The target was an AP2 domain-containing protein from an unclassified Sarcina.

Target sequence: MTAKELQKYFKDHLVPSRLYNMKGGHHKNRICLGWDKNRQEWEVYYSEGKAKIGLMQFDNESEACQRMKEEVSTVMELIYGLKIVS

Starting binder sequence: QSLRDVKRRVIRIARMLLEAGKLSPNLEREIRELIRETETAPARLEAVKKLVMKLMPFVARVVNDVSPESRRRIIRAYQRAYRIFKRLEAQ

Predicted starting complex, target first:
Amino acid sequence: MTAKELQKYFKDHLVPSRLYNMKGGHHKNRICLGWDKNRQEWEVYYSEGKAKIGLMQFDNESEACQRMKEEVSTVMELIYGLKIVS
Amino acid sequence: QSLRDVKRRVIRIARMLLEAGKLSPNLEREIRELIRETETAPARLEAVKKLVMKLMPFVARVVNDVSPESRRRIIRAYQRAYRIFKRLEAQ
Repeated sequence: MTAKELQKYFKDHLVPSRLYNMKGGHHKNRICLGWDKNRQEWEVYYSEGKAKIGLMQFDNESEACQRMKEEVSTVMELIYGLKIVS
Repeated sequence: QSLRDVKRRVIRIARMLLEAGKLSPNLEREIRELIRETETAPARLEAVKKLVMKLMPFVARVVNDVSPESRRRIIRAYQRAYRIFKRLEAQ
């Protein structure tokens, strides 16, 4: 699974765009997928301003995307009571 | 139901996460920091909102690695705390 495929998955399931970001960086309150150029690693984290909370690092895009998908799907359940099925 | 009640619920849920499974040292440290931050935060909307929202990704992270029974219990606890907070926020 690639980041592009994951973004399509979120759009197809009507996941509110404010819950996530596919391009890393710093955001007020979003679950983020990013690429660390210096370490050559994929990152999954919750962005709270400049803080990266719960940072996880992955050697490959597919593992990072799968984890991102699982966590965003869980957030949909926590906040909206909705279960997303693939 | 009050903002202090929401703070107590955030702490209880964070402790459920610490007890539910084997956590990485970094994740455990971050969750314990959230507990300390929640204990010292004022019972005001903006402060409590930040704590509820910071807890959310820890719940999402941990419940994917625990038993289905623990997952259901933790998710329901978070949903109740979130609902109480949103009700207070709307006042």

All structures and outcomes here were computed with a structure prediction model, not measured, and real binding may differ.

## Trial 1

The binder mutations K54->Q, I75->L and Q79->R were predicted to be very harmful relative to the starting design, the first parent. Binder K54 had formed a salt bridge with target E48, which neutral glutamine replaced with a hydrogen bond. Leucine at 75 touched target L78 but no longer E77, and arginine at 79 lost the hydrogen bond to the target's E77 backbone. Any of these losses could have contributed.

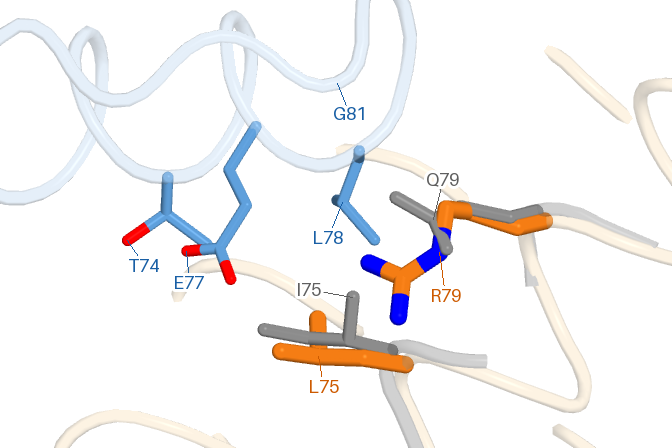
Q79->R and I75->L near target E77 and L78, with old side chains gray, new ones orange and target residues blue. Each close-up shows one of several predicted models, with close polar atoms joined by dashes; the description keeps to bonds found in a majority of the models.

## Trial 2

With P57->N, A60->L and Y78->H, predicted affinity was much lower. In the parent, P57 rested on target Y46, A60 on target E71 and T74, and Y78 on target L78. The variant could not be placed reliably, so its contacts were unknown. One possibility is crowding, since an alanine lying against a helix may leave no room for leucine.

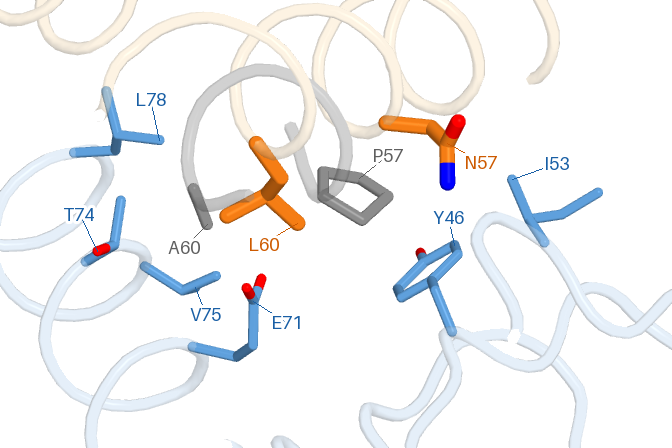
A60->L and P57->N with target Y46, E71, T74 and V75.

## Trial 3

Combining K50->Y, V59->F and Y78->M was predicted to diminish binding sharply. Binder K50 had only grazed target E48, whereas binder V59 and Y78 both pressed against target L78. No dependable bound arrangement emerged. Reshaping two side chains around the same leucine may have spoiled their fit, even though both replacements were hydrophobic.

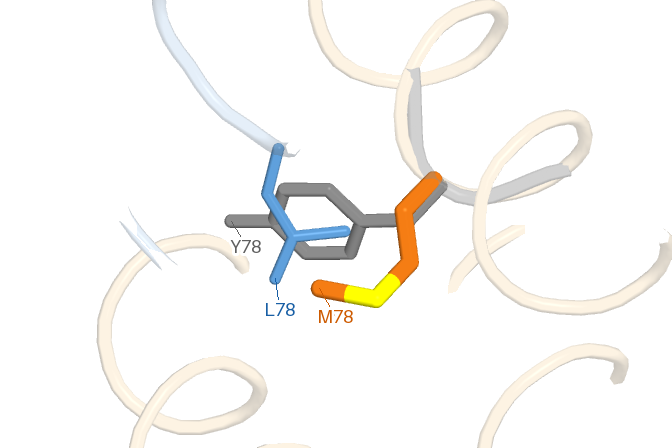
Y78->M beside target L78, with the variant overlaid on the parent's pose.

## Trial 4

M56->F, F58->H and A60->F were together predicted to be severely damaging. Binder M56 had lain against target Y46, V75 and I79, and binder F58 against target I53. The new complex was too uncertain to interpret. Rigid rings may have fitted poorly where a flexible methionine and a small alanine had been, while histidine offered a more polar partner for the target's isoleucine.

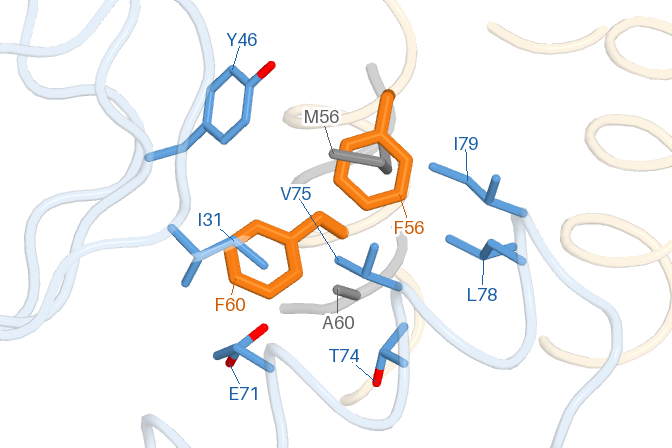
A60->F and M56->F among target Y46, E71, T74, V75 and I79.

## Trial 5

Predicted affinity was lower after S2->T, K50->S and I75->V. Binder position 2, in a loop, had no lasting contact before or after. Serine at 50 lost a faint contact with target E48, and valine at 75 still met target E77 and L78. These small differences did not clearly explain the decline.

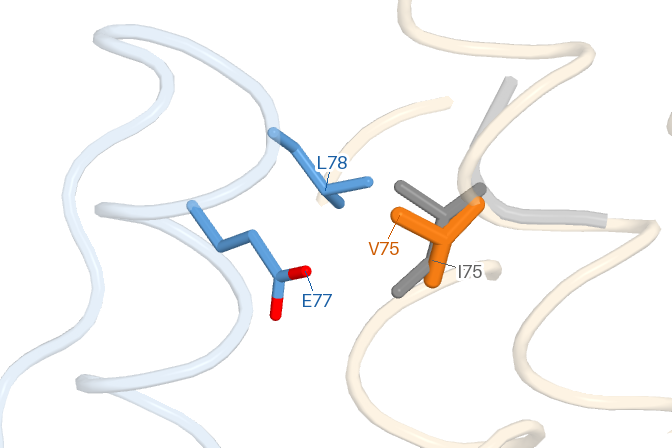
I75->V next to target E77 and L78.

## Trial 6

The mutations N26->Q, K50->R and N64->Q were predicted to be helpful, and this variant became the parent. On binder helix 3, R50 formed a salt bridge with target E48, which lysine had scarcely reached. Q64, one methylene longer than asparagine, kept the hydrogen bond to target T74, added one to the target's E70 backbone and leaned on target R67. Binder R71 also gained a hydrogen bond to target T74.

Position 26 made no consistent contact either way. Extra reach at 50 and 64 was therefore the likelier explanation, although neither mutation was tested alone.

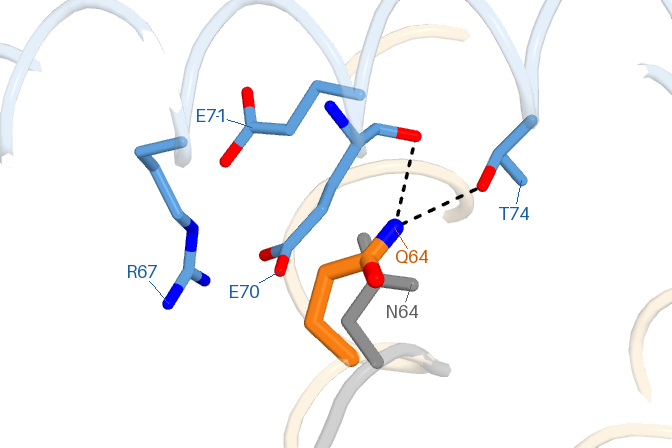
N64->Q with target R67, E70, E71 and T74.

## Trial 7

On the new parent, E30->V, M53->Y and A60->M were predicted to diminish binding greatly. Binder E30 had hydrogen-bonded to the target's G54 backbone, which a valine side chain cannot do, and binder M53 had just brushed target Y46. As with leucine and phenylalanine at 60, the variant had no trustworthy placement, adding to the suspicion that space there was tight.

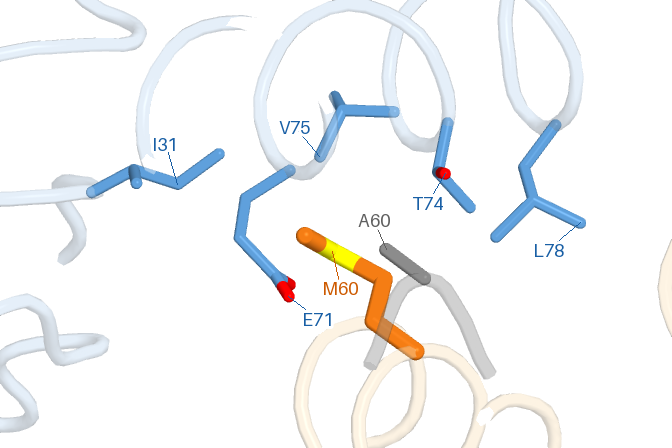
A60->M facing target E71, T74, V75 and L78.

## Trial 8

E30->D, M56->I and Q79->E gave a far lower predicted affinity. The shorter aspartate lost the hydrogen bond to target G54. Glutamate at 79 gave up a backbone hydrogen bond to target E77 and put a negative charge near that acidic residue, probably causing repulsion. Isoleucine at 56 still met target V75 and I79, but binder A60 lost contact with target E71, and binder Y82 with target I79.

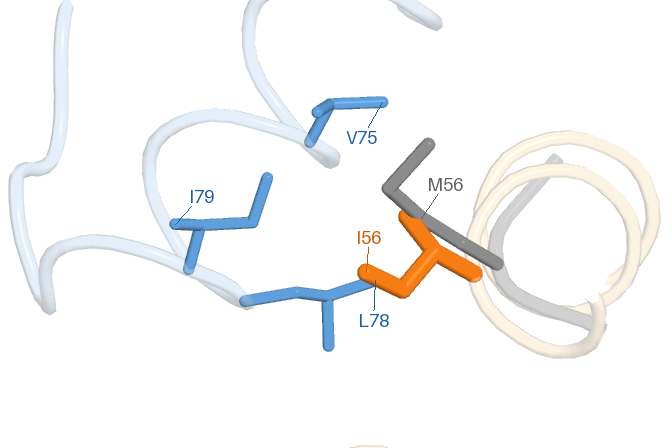
M56->I beside target V75, L78 and I79.

## Trial 9

The set R50->Y, V59->F and D65->Y was predicted to be highly damaging. The uncharged tyrosines replaced the salt-bridge partners of target E48 and R67, and the binder's position became uncertain. Phenylalanine may have been too bulky beside target L78, but both trials of it also had tyrosine at 50, so the effects could not be separated.

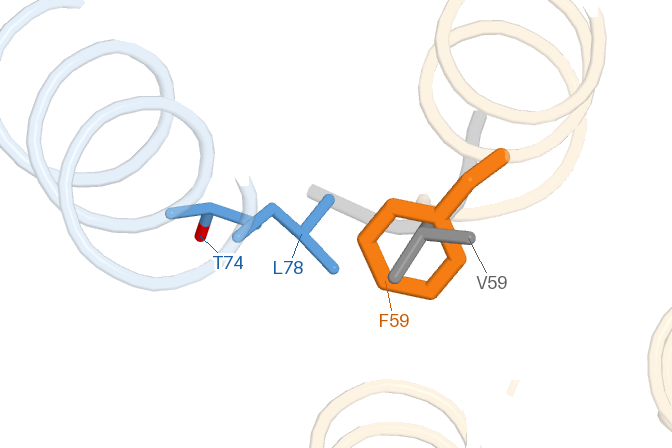
V59->F near target T74 and L78.

## Trial 10

Together, E30->R, P57->N and R61->A were predicted to be harmful. Binder R61 had paired with target E71, hydrogen-bonded to the target's G54 backbone and rested on target M56. Alanine kept only a main-chain hydrogen bond to target R67, which needs no particular side chain. Arginine at 30 lost the other bond to target G54. Asparagine at 57 still touched target Y46, suggesting that it did not by itself explain the uncertain placement in trial 2.

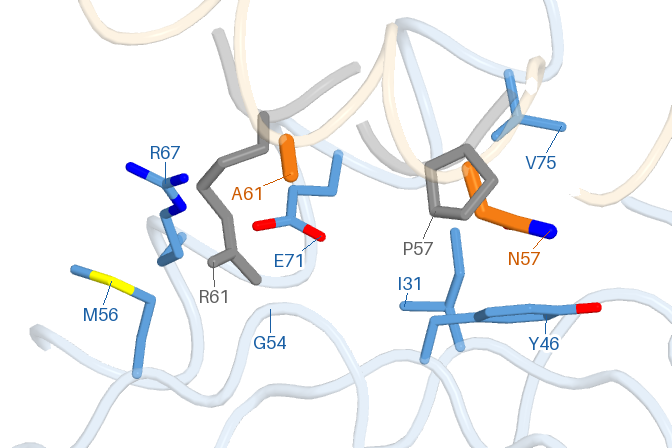
R61->A and P57->N with target Y46, G54, M56, R67 and E71.

## Trial 11

Predicted affinity was much lower with M53->D, A60->P and Q79->N. Proline at 60 added contact with target V75, and asparagine at 79 hydrogen-bonded to the backbone of target E77 and L78. However, aspartate at 53 found no partner, and binder K54 lost its salt bridge to target E48. Proline lacks the backbone NH that a helix relies on, so strain in helix 3 may have outweighed the new contacts.

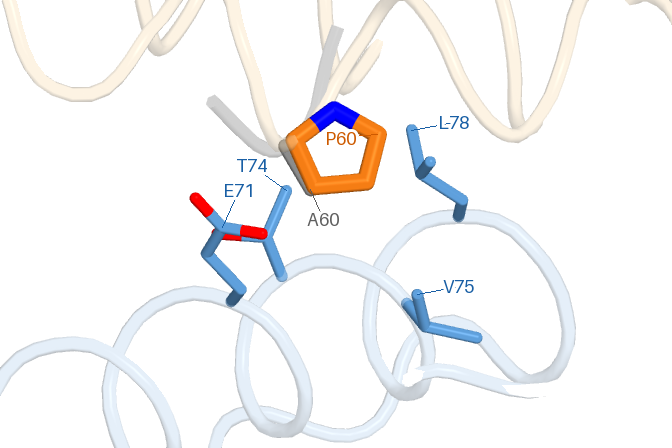
A60->P against target E71, T74, V75 and L78.

## Trial 12

Introducing R61->F, Q64->D and I75->V was predicted to be very damaging. Phenylalanine lay against target Y45, G54, M56 and E71 but could not reproduce arginine's salt bridge or side-chain hydrogen bond. Aspartate at 64 lost glutamine's hydrogen bonds and sat near target E70 and E71, probably an unfavorable cluster of acids. Valine at 75 retained contact only with target L78.

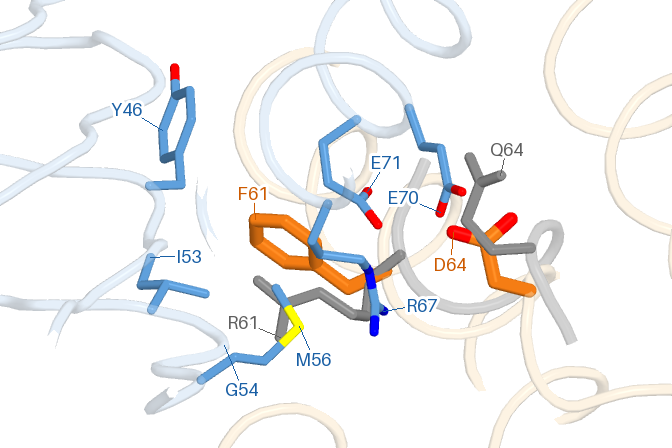
R61->F and Q64->D among target G54, M56, R67, E70 and E71.

## Trial 13

M56->L, R61->D and I75->L were predicted to diminish binding substantially. Aspartate at 61 paired with target R67 but faced a like charge in target E71, arginine's former partner. Leucine at 56 added contact with target L78, while leucine at 75 lost target E77. The hydrogen bonds to target G54 and binder R71's salt bridge also disappeared, so the new ion pair apparently could not cover the losses.

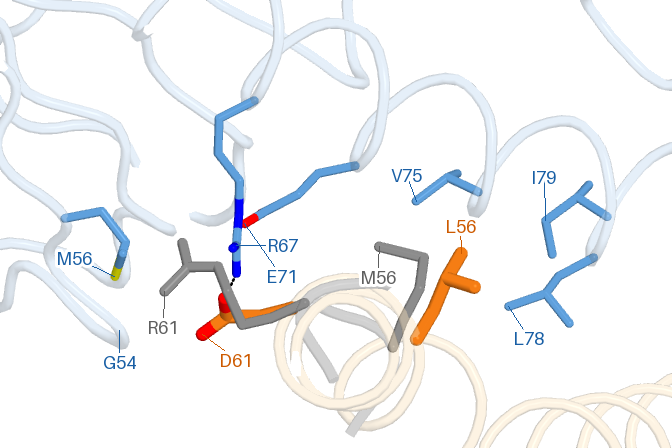
R61->D and M56->L with target R67, E71, V75, L78 and I79.

## Trial 14

For Q64->S, Y78->R and Q79->R, predicted affinity was far lower than the parent's. Without a credible complex, only the old contacts offered clues. Serine was probably too short to span target E70 and T74 as Q64 had, and the arginines put charge where binder helix 4 had covered the hydrophobic target L78.

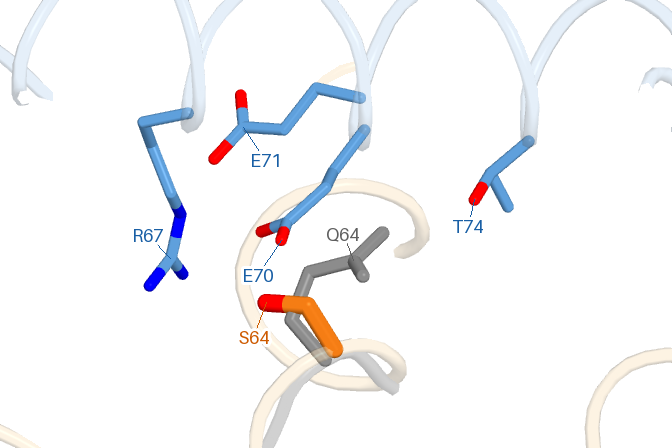
Q64->S near target R67, E70, E71 and T74, with the variant superimposed on the parent's pose.

## Trial 15

The combination P57->A, V66->I and Y78->F was predicted to boost binding greatly, and all three mutations were carried into the new parent. Alanine at 57 still met target Y46, phenylalanine at 78 still met target L78, and loop position 66 remained without a stable contact. Binder R50 took over from K54 in lying against target E48, with both keeping their salt bridges.

The contacts did not explain so large a gain. Alanine may have steadied helix 3, dropping the tyrosine hydroxyl may have suited the nonpolar surface, or isoleucine may have helped the binder's own packing. None was isolated.

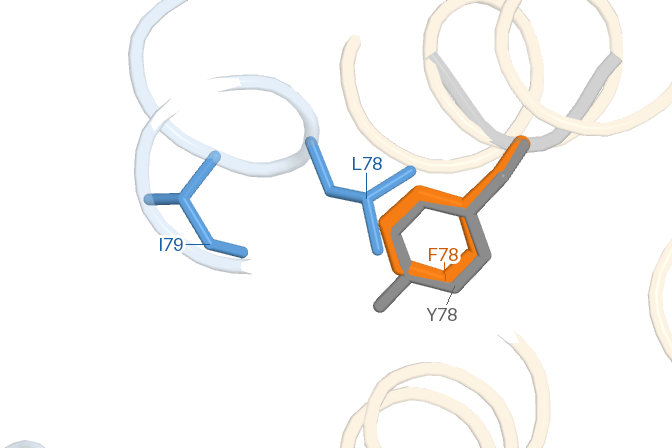
Y78->F beside target L78 and I79.

## Trial 16

Q26->E, R50->T and D65->G were predicted to be harmful. Threonine hardly reached target E48, glycine lost the pairing with target R67, and position 26 gave up a marginal contact with target L55. The loss of both salt bridges was a plausible cause, and flexible glycine may also have loosened the end of helix 3.

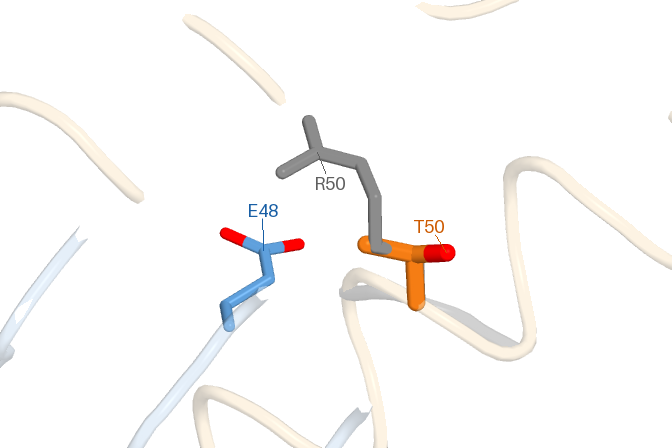
R50->T next to target E48.

## Trial 17

With R50->N, M53->I and K54->E, predicted affinity was sharply lower. In the parent, both R50 and K54 formed salt bridges with target E48. Asparagine removed one, and glutamate turned the other into a likely repulsion while still touching target I53. A new contact between binder I53 and target N29 seemingly did not compensate.

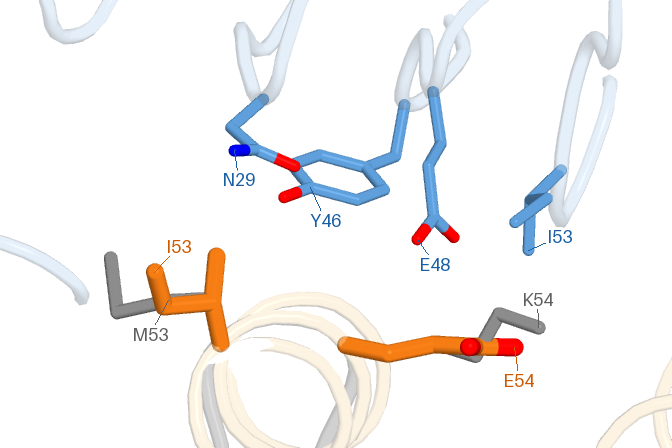
K54->E and M53->I with target N29, Y46, E48 and I53.

## Trial 18

The mutations L27->H, M56->A and Y82->E were predicted to be strongly damaging. Alanine at 56 touched target I79 but no longer V75, and glutamate at 82 set a charge against target I79. Both plausibly left this hydrophobic patch less well covered. Binder R71 also lost its bonds to target T74 and E77. Gains elsewhere, including binder H27 against target G54 and a hydrogen bond from binder K86 to the target's I79 backbone, were not enough.

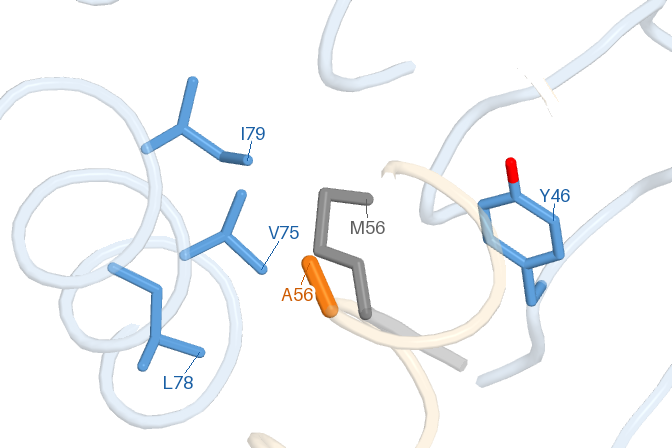
M56->A among target Y46, V75, L78 and I79.

## Trial 19

E30->L, M53->F and R71->Y were predicted to diminish binding by a wide margin. Leucine at 30 lost the hydrogen bond to target G54, and phenylalanine at 53 only skimmed target Y46, as methionine had. Tyrosine at 71 reduced the salt bridge with target E77 to a hydrogen bond and lost the bond to target T74, while binder Q64 lost its bond to target E70. Polar contacts thus seemed to be given up with little packing in return.

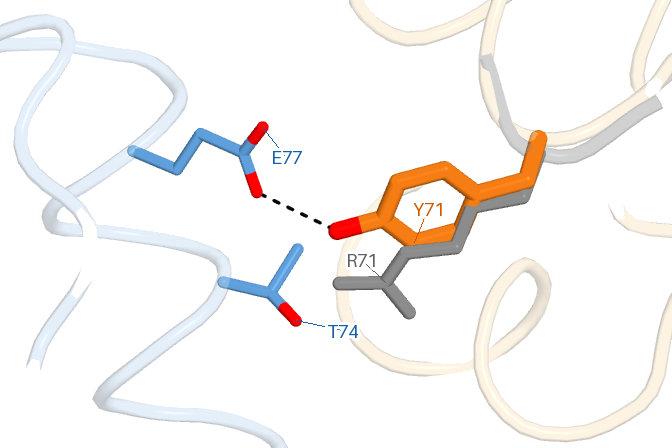
R71->Y near target T74 and E77.

## What the predictions favored

The best design came from trial 15 and carried N26->Q, K50->R, P57->A, N64->Q, V66->I and Y78->F. Its predicted affinity was far higher than the starting design's, and its interface was modelled with confidence.

Final binder sequence: QSLRDVKRRVIRIARMLLEAGKLSPQLEREIRELIRETETAPARLEAVKRLVMKLMAFVARVVQDISPESRRRIIRAFQRAYRIFKRLEAQ

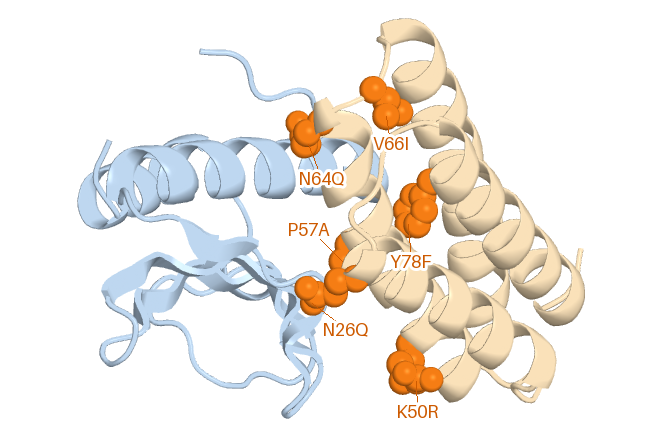
The whole final complex, with the target pale blue, the binder pale orange and side chains that differ from the start as orange spheres.

The predictions favored a closely fitted, largely nonpolar face on binder helices 3 and 4. Binder M56, V59, I75, F78 and Y82 covered target V75, L78 and I79, while binder F58 met target I53. Small, helix-friendly alanines occupied positions 57 and 60.

Around that face, they favored complementary charges: binder R50 and K54 for target E48, binder R61 for target E71, binder R71 for target E77, and binder D65 for target R67. Binder E30, Q64 and Q79 supplied polar side chains long enough to reach the target backbone at G54, E70 and E77, respectively.

They disfavored bulk or proline at binder position 60, acids at 54, 61, 64 or 79, charge against the hydrophobic patch, and trading salt bridges for aromatic rings. Because every trial combined three mutations, each single-position preference remains an inference.